# Nanobody substitutions against a Rhodobacterales Tat pathway signal sequence domain protein

A glutamate sits on a strand of the target, its negative charge close to a patch of leucines. The target is a Tat pathway signal sequence domain protein from Rhodobacterales, and the binder is a 115-residue nanobody. All structures and outcomes here are computed, and none has been tested by experiment.

Target sequence: MRAFLTATLIAALPLGVAAQEAPRPLIIELNRIVPLEGACRLTFMAQNNMDVDVAQIVFETVLFTTQGGVERLTLFDMGTLPTARPRVREFDMPGLACEDLGRVLFNGVDTCTGDGLDATMCEGALSPVSRVDSVEVIG

Starting nanobody: EVQLVESGGGLVQAGESLRLSCAASGSISGFSLLGWYRQPPGKQREGVAAIMSSGTILYAESVKGRFAISKANAKNTVYLQMNSLRPEDTAVYYCKVSQSGGSYWGQGTQVTVSS

This is the structural model for those sequences.
Amino acid sequence: MRAFLTATLIAALPLGVAAQEAPRPLIIELNRIVPLEGACRLTFMAQNNMDVDVAQIVFETVLFTTQGGVERLTLFDMGTLPTARPRVREFDMPGLACEDLGRVLFNGVDTCTGDGLDATMCEGALSPVSRVDSVEVIG
Amino acid sequence: EVQLVESGGGLVQAGESLRLSCAASGSISGFSLLGWYRQPPGKQREGVAAIMSSGTILYAESVKGRFAISKANAKNTVYLQMNSLRPEDTAVYYCKVSQSGGSYWGQGTQVTVSS
Repeated sequence: MRAFLTATLIAALPLGVAAQEAPRPLIIELNRIVPLEGACRLTFMAQNNMDVDVAQIVFETVLFTTQGGVERLTLFDMGTLPTARPRVREFDMPGLACEDLGRVLFNGVDTCTGDGLDATMCEGALSPVSRVDSVEVIG
Repeated sequence: EVQLVESGGGLVQAGESLRLSCAASGSISGFSLLGWYRQPPGKQREGVAAIMSSGTILYAESVKGRFAISKANAKNTVYLQMNSLRPEDTAVYYCKVSQSGGSYWGQGTQVTVSS
């Protein structure tokens, strides 16, 4: 008796490769906070890696305390952001102690101008970053 | 596009009340933020009160306990009740509606509080 072994071909399907998304090109980084007398200075570095200059960008911004409560609503006017050239923008927050700041939310883009730009495009391009360990930056 | 029209501003004496209204030409139920800003003479525009989409309400410290923000979705209207008005509340008051795809401002209404 000769038994024929039929080899079952198991086709191993490759697992789907998750698409790796490119980093968002409009980088807004909280670089430093500095206590002032009666205020907290927030220093941002903006890096526009889009292919269009931003003539003006203004963020509707909400600050949160370390306890998670809303501290204030403000506008951060970052001004002109040329392509591929970093810019520093500073905002002094009167009546804020820096140790009380827990989170910065870019709640939306109020204004974004440039050739072919609108607020929706700038919202979709935003990459919020924090170098300040005590302060989360989101958007 | 949403158009916003403020009303209810005027000249009042310190200690009096005003109620501002902001009528929107379209639905405000899809907002990320409904708010009032003000621009005092010679100063930058500042946030006064807001309703976030989460339902969280924010007030500027200088107006807490005196001002109240509310909305009526069925009327597409945002309100600012301003009590115990002070001369430093003198400003042009702006309504703002923030939504995905756009942010819209009213033309402003003048509030003047005399001492």

Numbering runs sequentially along each chain and follows no antibody scheme. The glutamate is the target's Glu60. In the starting model, the binder's Lys96 forms salt bridges with it and with Asp110. The binder's Ser98 hydrogen-bonds to Glu60, while its Ser103 and Trp105 do the same to Asp110. The binder's Leu33, Tyr37, Leu58 and Trp105 cover the nonpolar patch formed by the target's Val70, Leu73 and Leu75.

Each variant is built on the template, the best design so far, and compared with it.

## 1. L33D

L33D, in CDR1, is computed to be strongly unfavorable. The binder's Leu33 rests against the target's Glu60 and Leu73, whereas the aspartate variant yields no reliable pose. The likely cause is that it removes a nonpolar partner for Leu73 and puts a negative charge beside Glu60. The template keeps leucine.

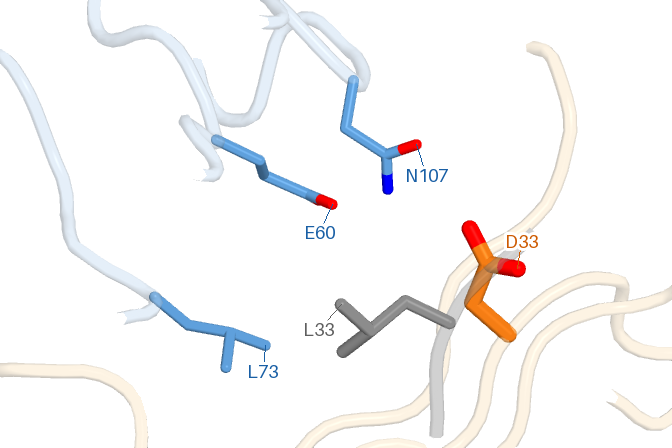
L33D near target Glu60, Leu73 and Asn107, with the old side chain in gray, the new one in orange and target residues in blue. Throughout, dashed lines are the polar contacts of just the one model drawn; some don't hold up in repeat predictions, and the text doesn't count them.

## 2. S103Y

With S103Y in CDR3, predicted affinity falls sharply. The binder's Ser103 donates a hydrogen bond to the target's Asp110; with tyrosine there, the complex cannot be modelled with confidence. Tyrosine also has a hydroxyl, but at the end of a large ring that probably does not fit. Serine stays.

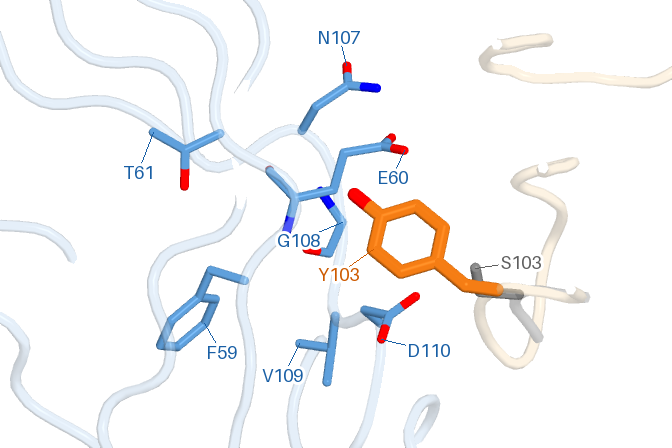
S103Y laid onto the template's pose, near target Glu60, Asn107, Gly108, Val109 and Asp110.

## 3. G101L

G101L, also in CDR3, underperforms by a wide margin in silico. The binder's Gly101 only grazes Thr120 and Glu123 on a target helix, and the leucine variant has no dependable pose. Leucine may crowd the helix, or the loop may need a backbone shape that only glycine adopts easily. Glycine is retained.

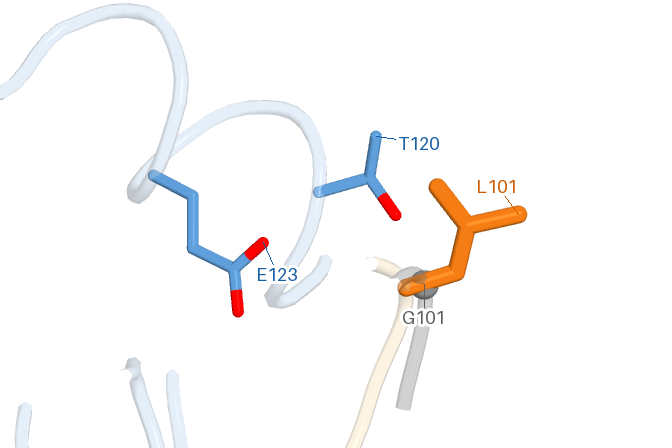
G101L laid onto the template's pose, beside target Thr120 and Glu123.

## 4. S100P

Predicted affinity rises with S100P. Both serine and proline at this CDR3 position make only marginal contact with the target's Glu123, so the contacts do not explain the gain. Proline restricts the backbone and may hold the loop in a suitable shape. This variant becomes the template.

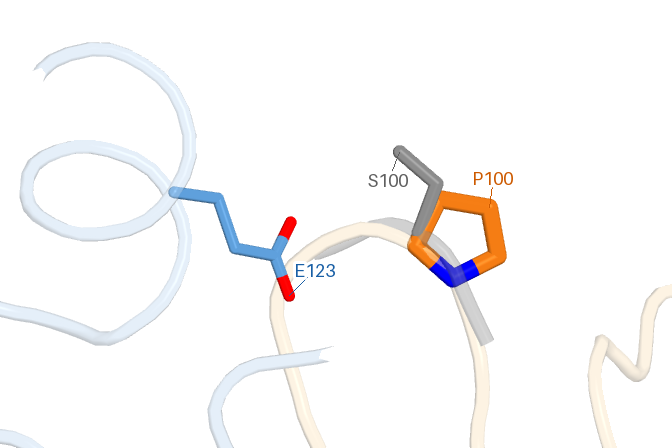
S100P beside target Glu123.

## 5. S54D

S54D, in CDR2, is superior by the score. Neither serine nor aspartate has a stable contact with the target. Elsewhere, the binder's Leu58 gains packing against the target's Leu73, a contact also seen in the starting model. Any benefit from the aspartate seems indirect. It joins Pro100 in the template.

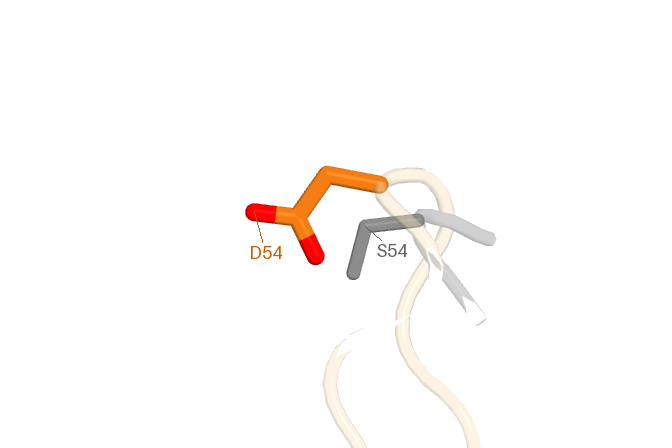
S54D, with no target residue near enough to draw.

## 6. Q99R

Q99R leaves predicted affinity about level. Like glutamine, arginine at this CDR3 position only brushes the target's Glu123. The charges are complementary, but no salt bridge appears, which suggests that being near an acid is not enough. The template keeps Gln99.

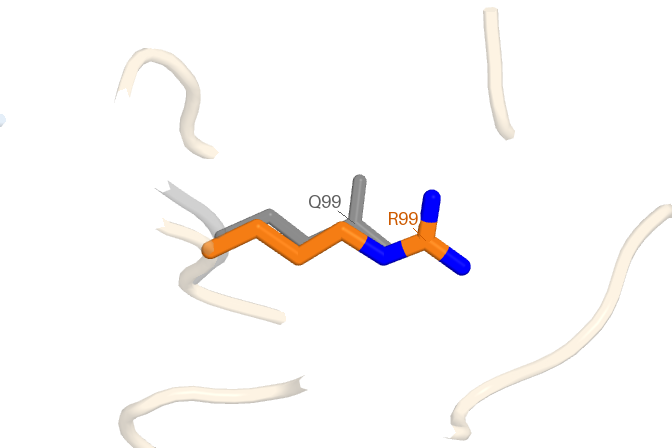
Q99R, with no target residue within drawing range.

## 7. F31Y

F31Y, in CDR1, is inferior by the score. Neither ring keeps steady contact with the target, so the interface offers no explanation. The added hydroxyl might disturb how the loop packs within the nanobody. Phe31 remains.

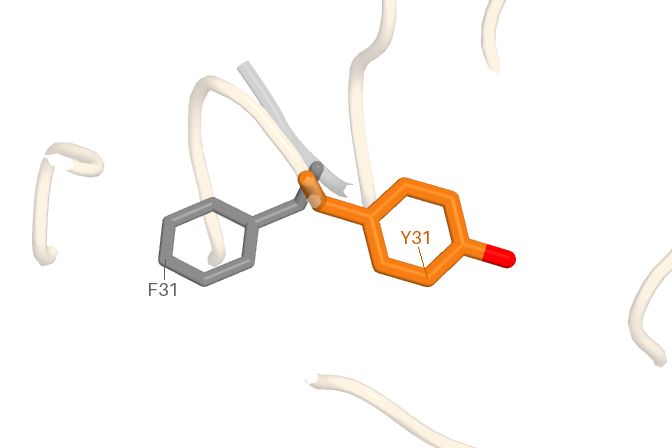
F31Y, shown without target residues because none lies close enough.

## 8. M52F

M52F, in CDR2, is computed to be unfavorable. The binder's Met52 lightly touches the target's Leu105 and Asn107. Phenylalanine instead packs against the target's Val62, and the binder's Leu58 gains contact with the target's Arg72. These new contacts bring no net benefit, perhaps because a rigid ring adapts less well than flexible methionine. Met52 is kept.

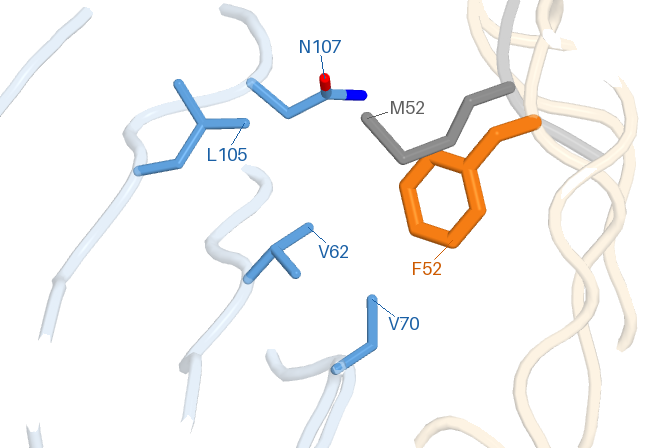
M52F among target Val62, Val70, Leu105 and Asn107.

## 9. L33Y

L33Y makes predicted affinity fall steeply. Leucine's packing on the target's Glu60 and Leu73 gives way to a complex with no trustworthy pose. Tyrosine offers plenty of nonpolar surface, so its size and flat shape may be the problem. The template is unchanged.

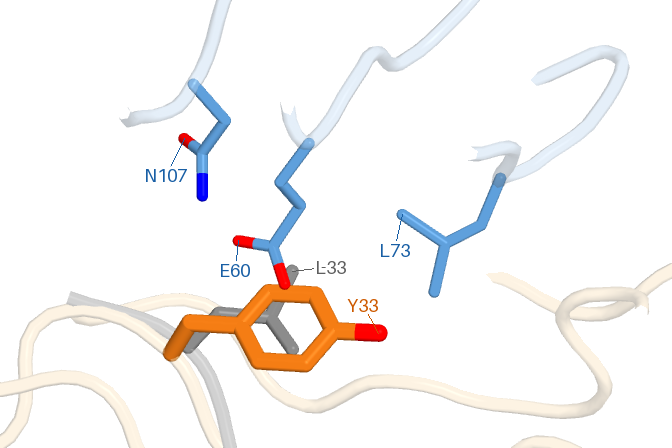
L33Y laid onto the template's pose, near target Glu60, Leu73 and Asn107.

## 10. L33S

L33S underperforms heavily in silico. Serine forms a hydrogen bond to the target's Glu60 but loses leucine's packing on both Glu60 and Leu73. The new bond apparently cannot make up for that loss. Leucine stays.

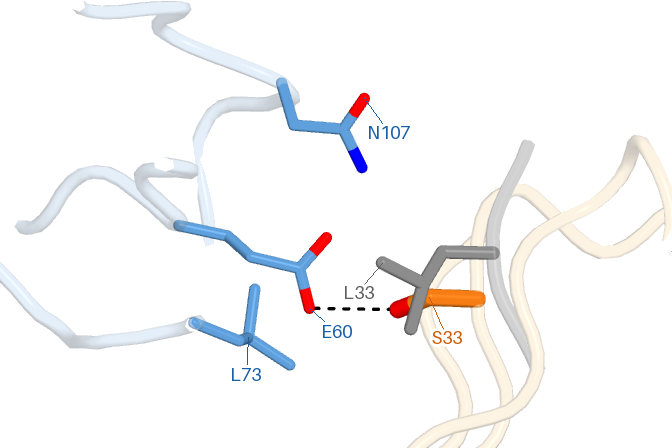
L33S beside target Glu60, Leu73 and Asn107.

## 11. K96G

K96G, in CDR3, is far inferior by the score. The binder's Lys96 pairs with the target's Glu60 and Asp110, and without it no convincing pose emerges. Glycine probably leaves both acids short of a countercharge, and it may also loosen the base of the loop. Lysine is retained.

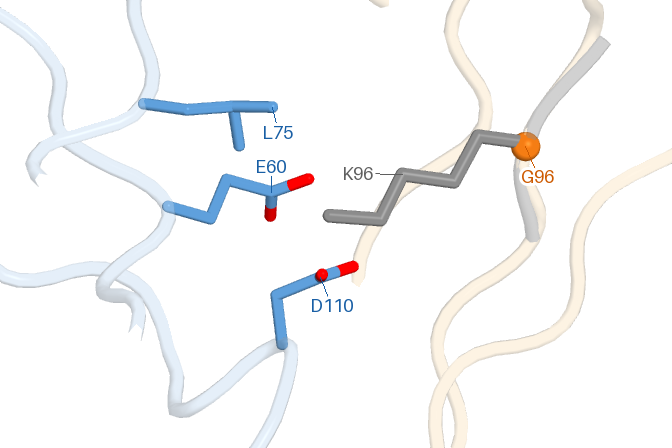
K96G laid onto the template's pose, near target Glu60, Leu75 and Asp110.

## 12. S32R

S32R, in CDR1, outperforms the template in silico. Serine makes only glancing contact with the target's Asn107. Arginine hydrogen-bonds to the Asn107 backbone, packs along Asn107 and Gly108, and forms a salt bridge with the target's Glu123. Its long chain and charged tip appear well suited to spanning strand and helix.

Elsewhere, the binder's Ser103 gains packing on Asp110, while its Tyr37 loses a hydrogen bond to Glu60 and its Leu58 loses contact with Leu73. Arg32 is carried forward with Asp54 and Pro100.

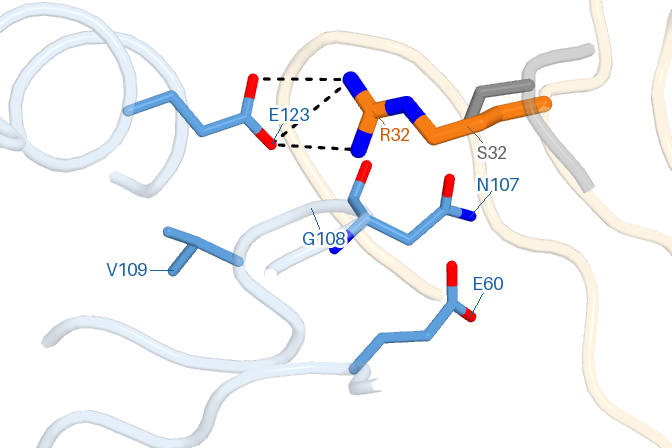
S32R with target Glu60, Asn107, Gly108, Val109 and Glu123.

## 13. L33Y

L33Y, now alongside Arg32, is computed to be highly unfavorable. This time a pose is obtained, in which tyrosine packs on the target's Glu60 but lacks leucine's contact with Leu73. As with serine, touching Glu60 alone seems insufficient. The template keeps Leu33.

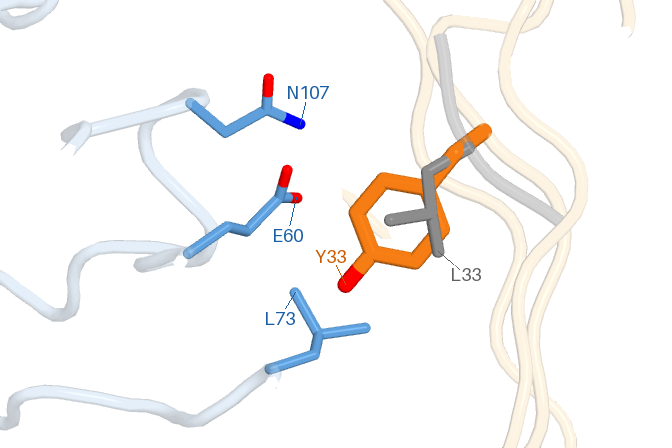
L33Y in the Arg32 background, near target Glu60, Leu73 and Asn107.

## 14. S103D

Predicted affinity falls a long way with S103D. The binder's Ser103 both hydrogen-bonds to and packs on the target's Asp110, while the aspartate variant cannot be placed with confidence. Repulsion between adjacent carboxylates is the likely reason. The substitution is dropped.

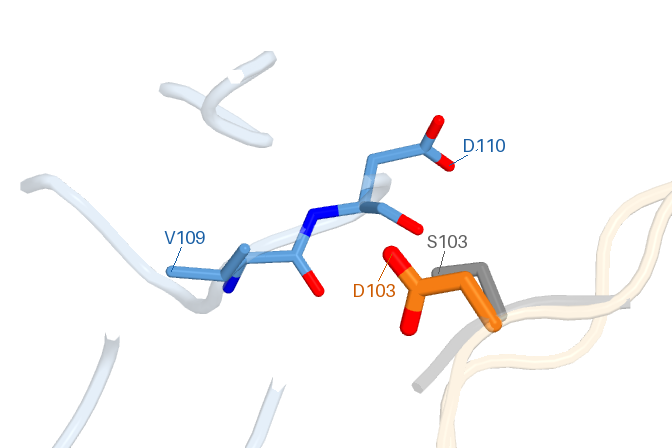
S103D laid onto the template's pose, beside target Val109 and Asp110.

## 15. S103A

S103A is computed to be roughly neutral. Alanine gives up the hydrogen bond to the target's Asp110 but still packs against it, and the binder's Leu58 regains contact with the target's Leu73. Taken with tyrosine and aspartate, this suggests that being small and uncharged matters more here than having a hydroxyl. The template keeps serine.

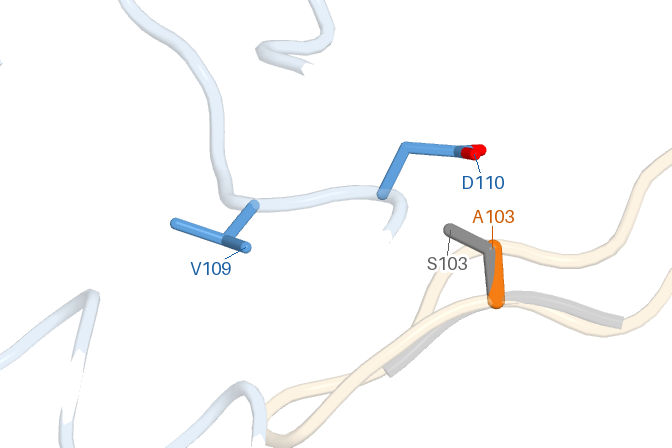
S103A beside target Val109 and Asp110.

## 16. L33H

L33H is markedly inferior by the score. Histidine hydrogen-bonds to the target's Glu60 and Asn107 and packs on Glu60, but the contact with Leu73 is gone. The binder's Gly101 gains a backbone hydrogen bond to the target's Thr120, while its Arg32 loses the hydrogen bond to Asn107 and the packing on Asn107 and Gly108. Histidine seems to sacrifice nonpolar packing and unsettle its neighbor as well. Leucine remains.

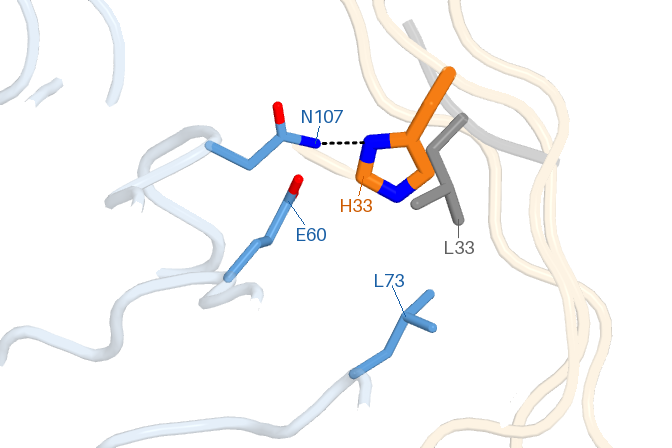
L33H near target Glu60, Leu73 and Asn107.

## The resulting design

The best design overall is variant 12, which carries S32R, S54D and S100P. It far outperforms the starting nanobody in silico, and its interface is predicted with confidence.

Final nanobody: EVQLVESGGGLVQAGESLRLSCAASGSISGFRLLGWYRQPPGKQREGVAAIMSDGTILYAESVKGRFAISKANAKNTVYLQMNSLRPEDTAVYYCKVSQPGGSYWGQGTQVTVSS

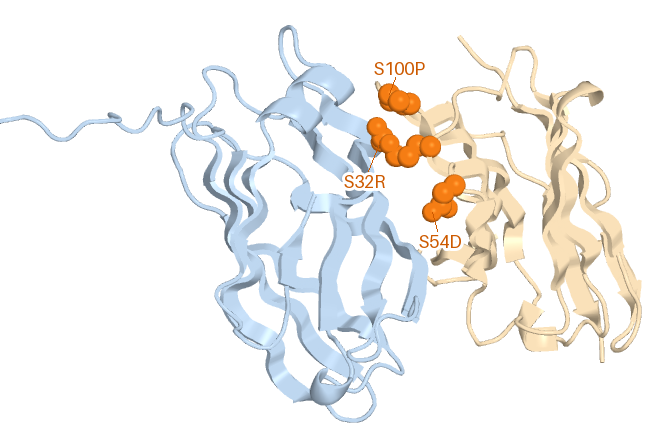
The whole final complex, with the target in pale blue, the binder in pale orange and side chains that differ from the start as orange spheres.

## What the target wants from a binder

The predictions favor positive charges placed where they can reach the target's acids: Lys96 between Glu60 and Asp110, and Arg32 lying along Asn107 and Gly108 to meet Glu123. The binder's Ser98 and Trp105 add hydrogen bonds to Glu60 and Asp110, respectively.

They also favor leucine at binder position 33, touching both Glu60 and Leu73. In the final model, the binder's Tyr37, Leu58 and Trp105 cover the rest of the nonpolar patch, and its Gly47 makes a backbone-to-backbone hydrogen bond with Leu73. These supporting residues were not varied.

In CDR3, the predictions favor a small, uncharged side chain at 103, glycine over leucine at 101, and proline over serine at 100. Asp54 helps too, although it has no steady target contact.

The computed outcomes argue most strongly against removing Lys96, trading Leu33 for a polar or aromatic residue, adding bulk at 101 or 103, and setting an acid beside Glu60 or Asp110. Tyrosine at 31 and phenylalanine at 52 carry smaller predicted penalties.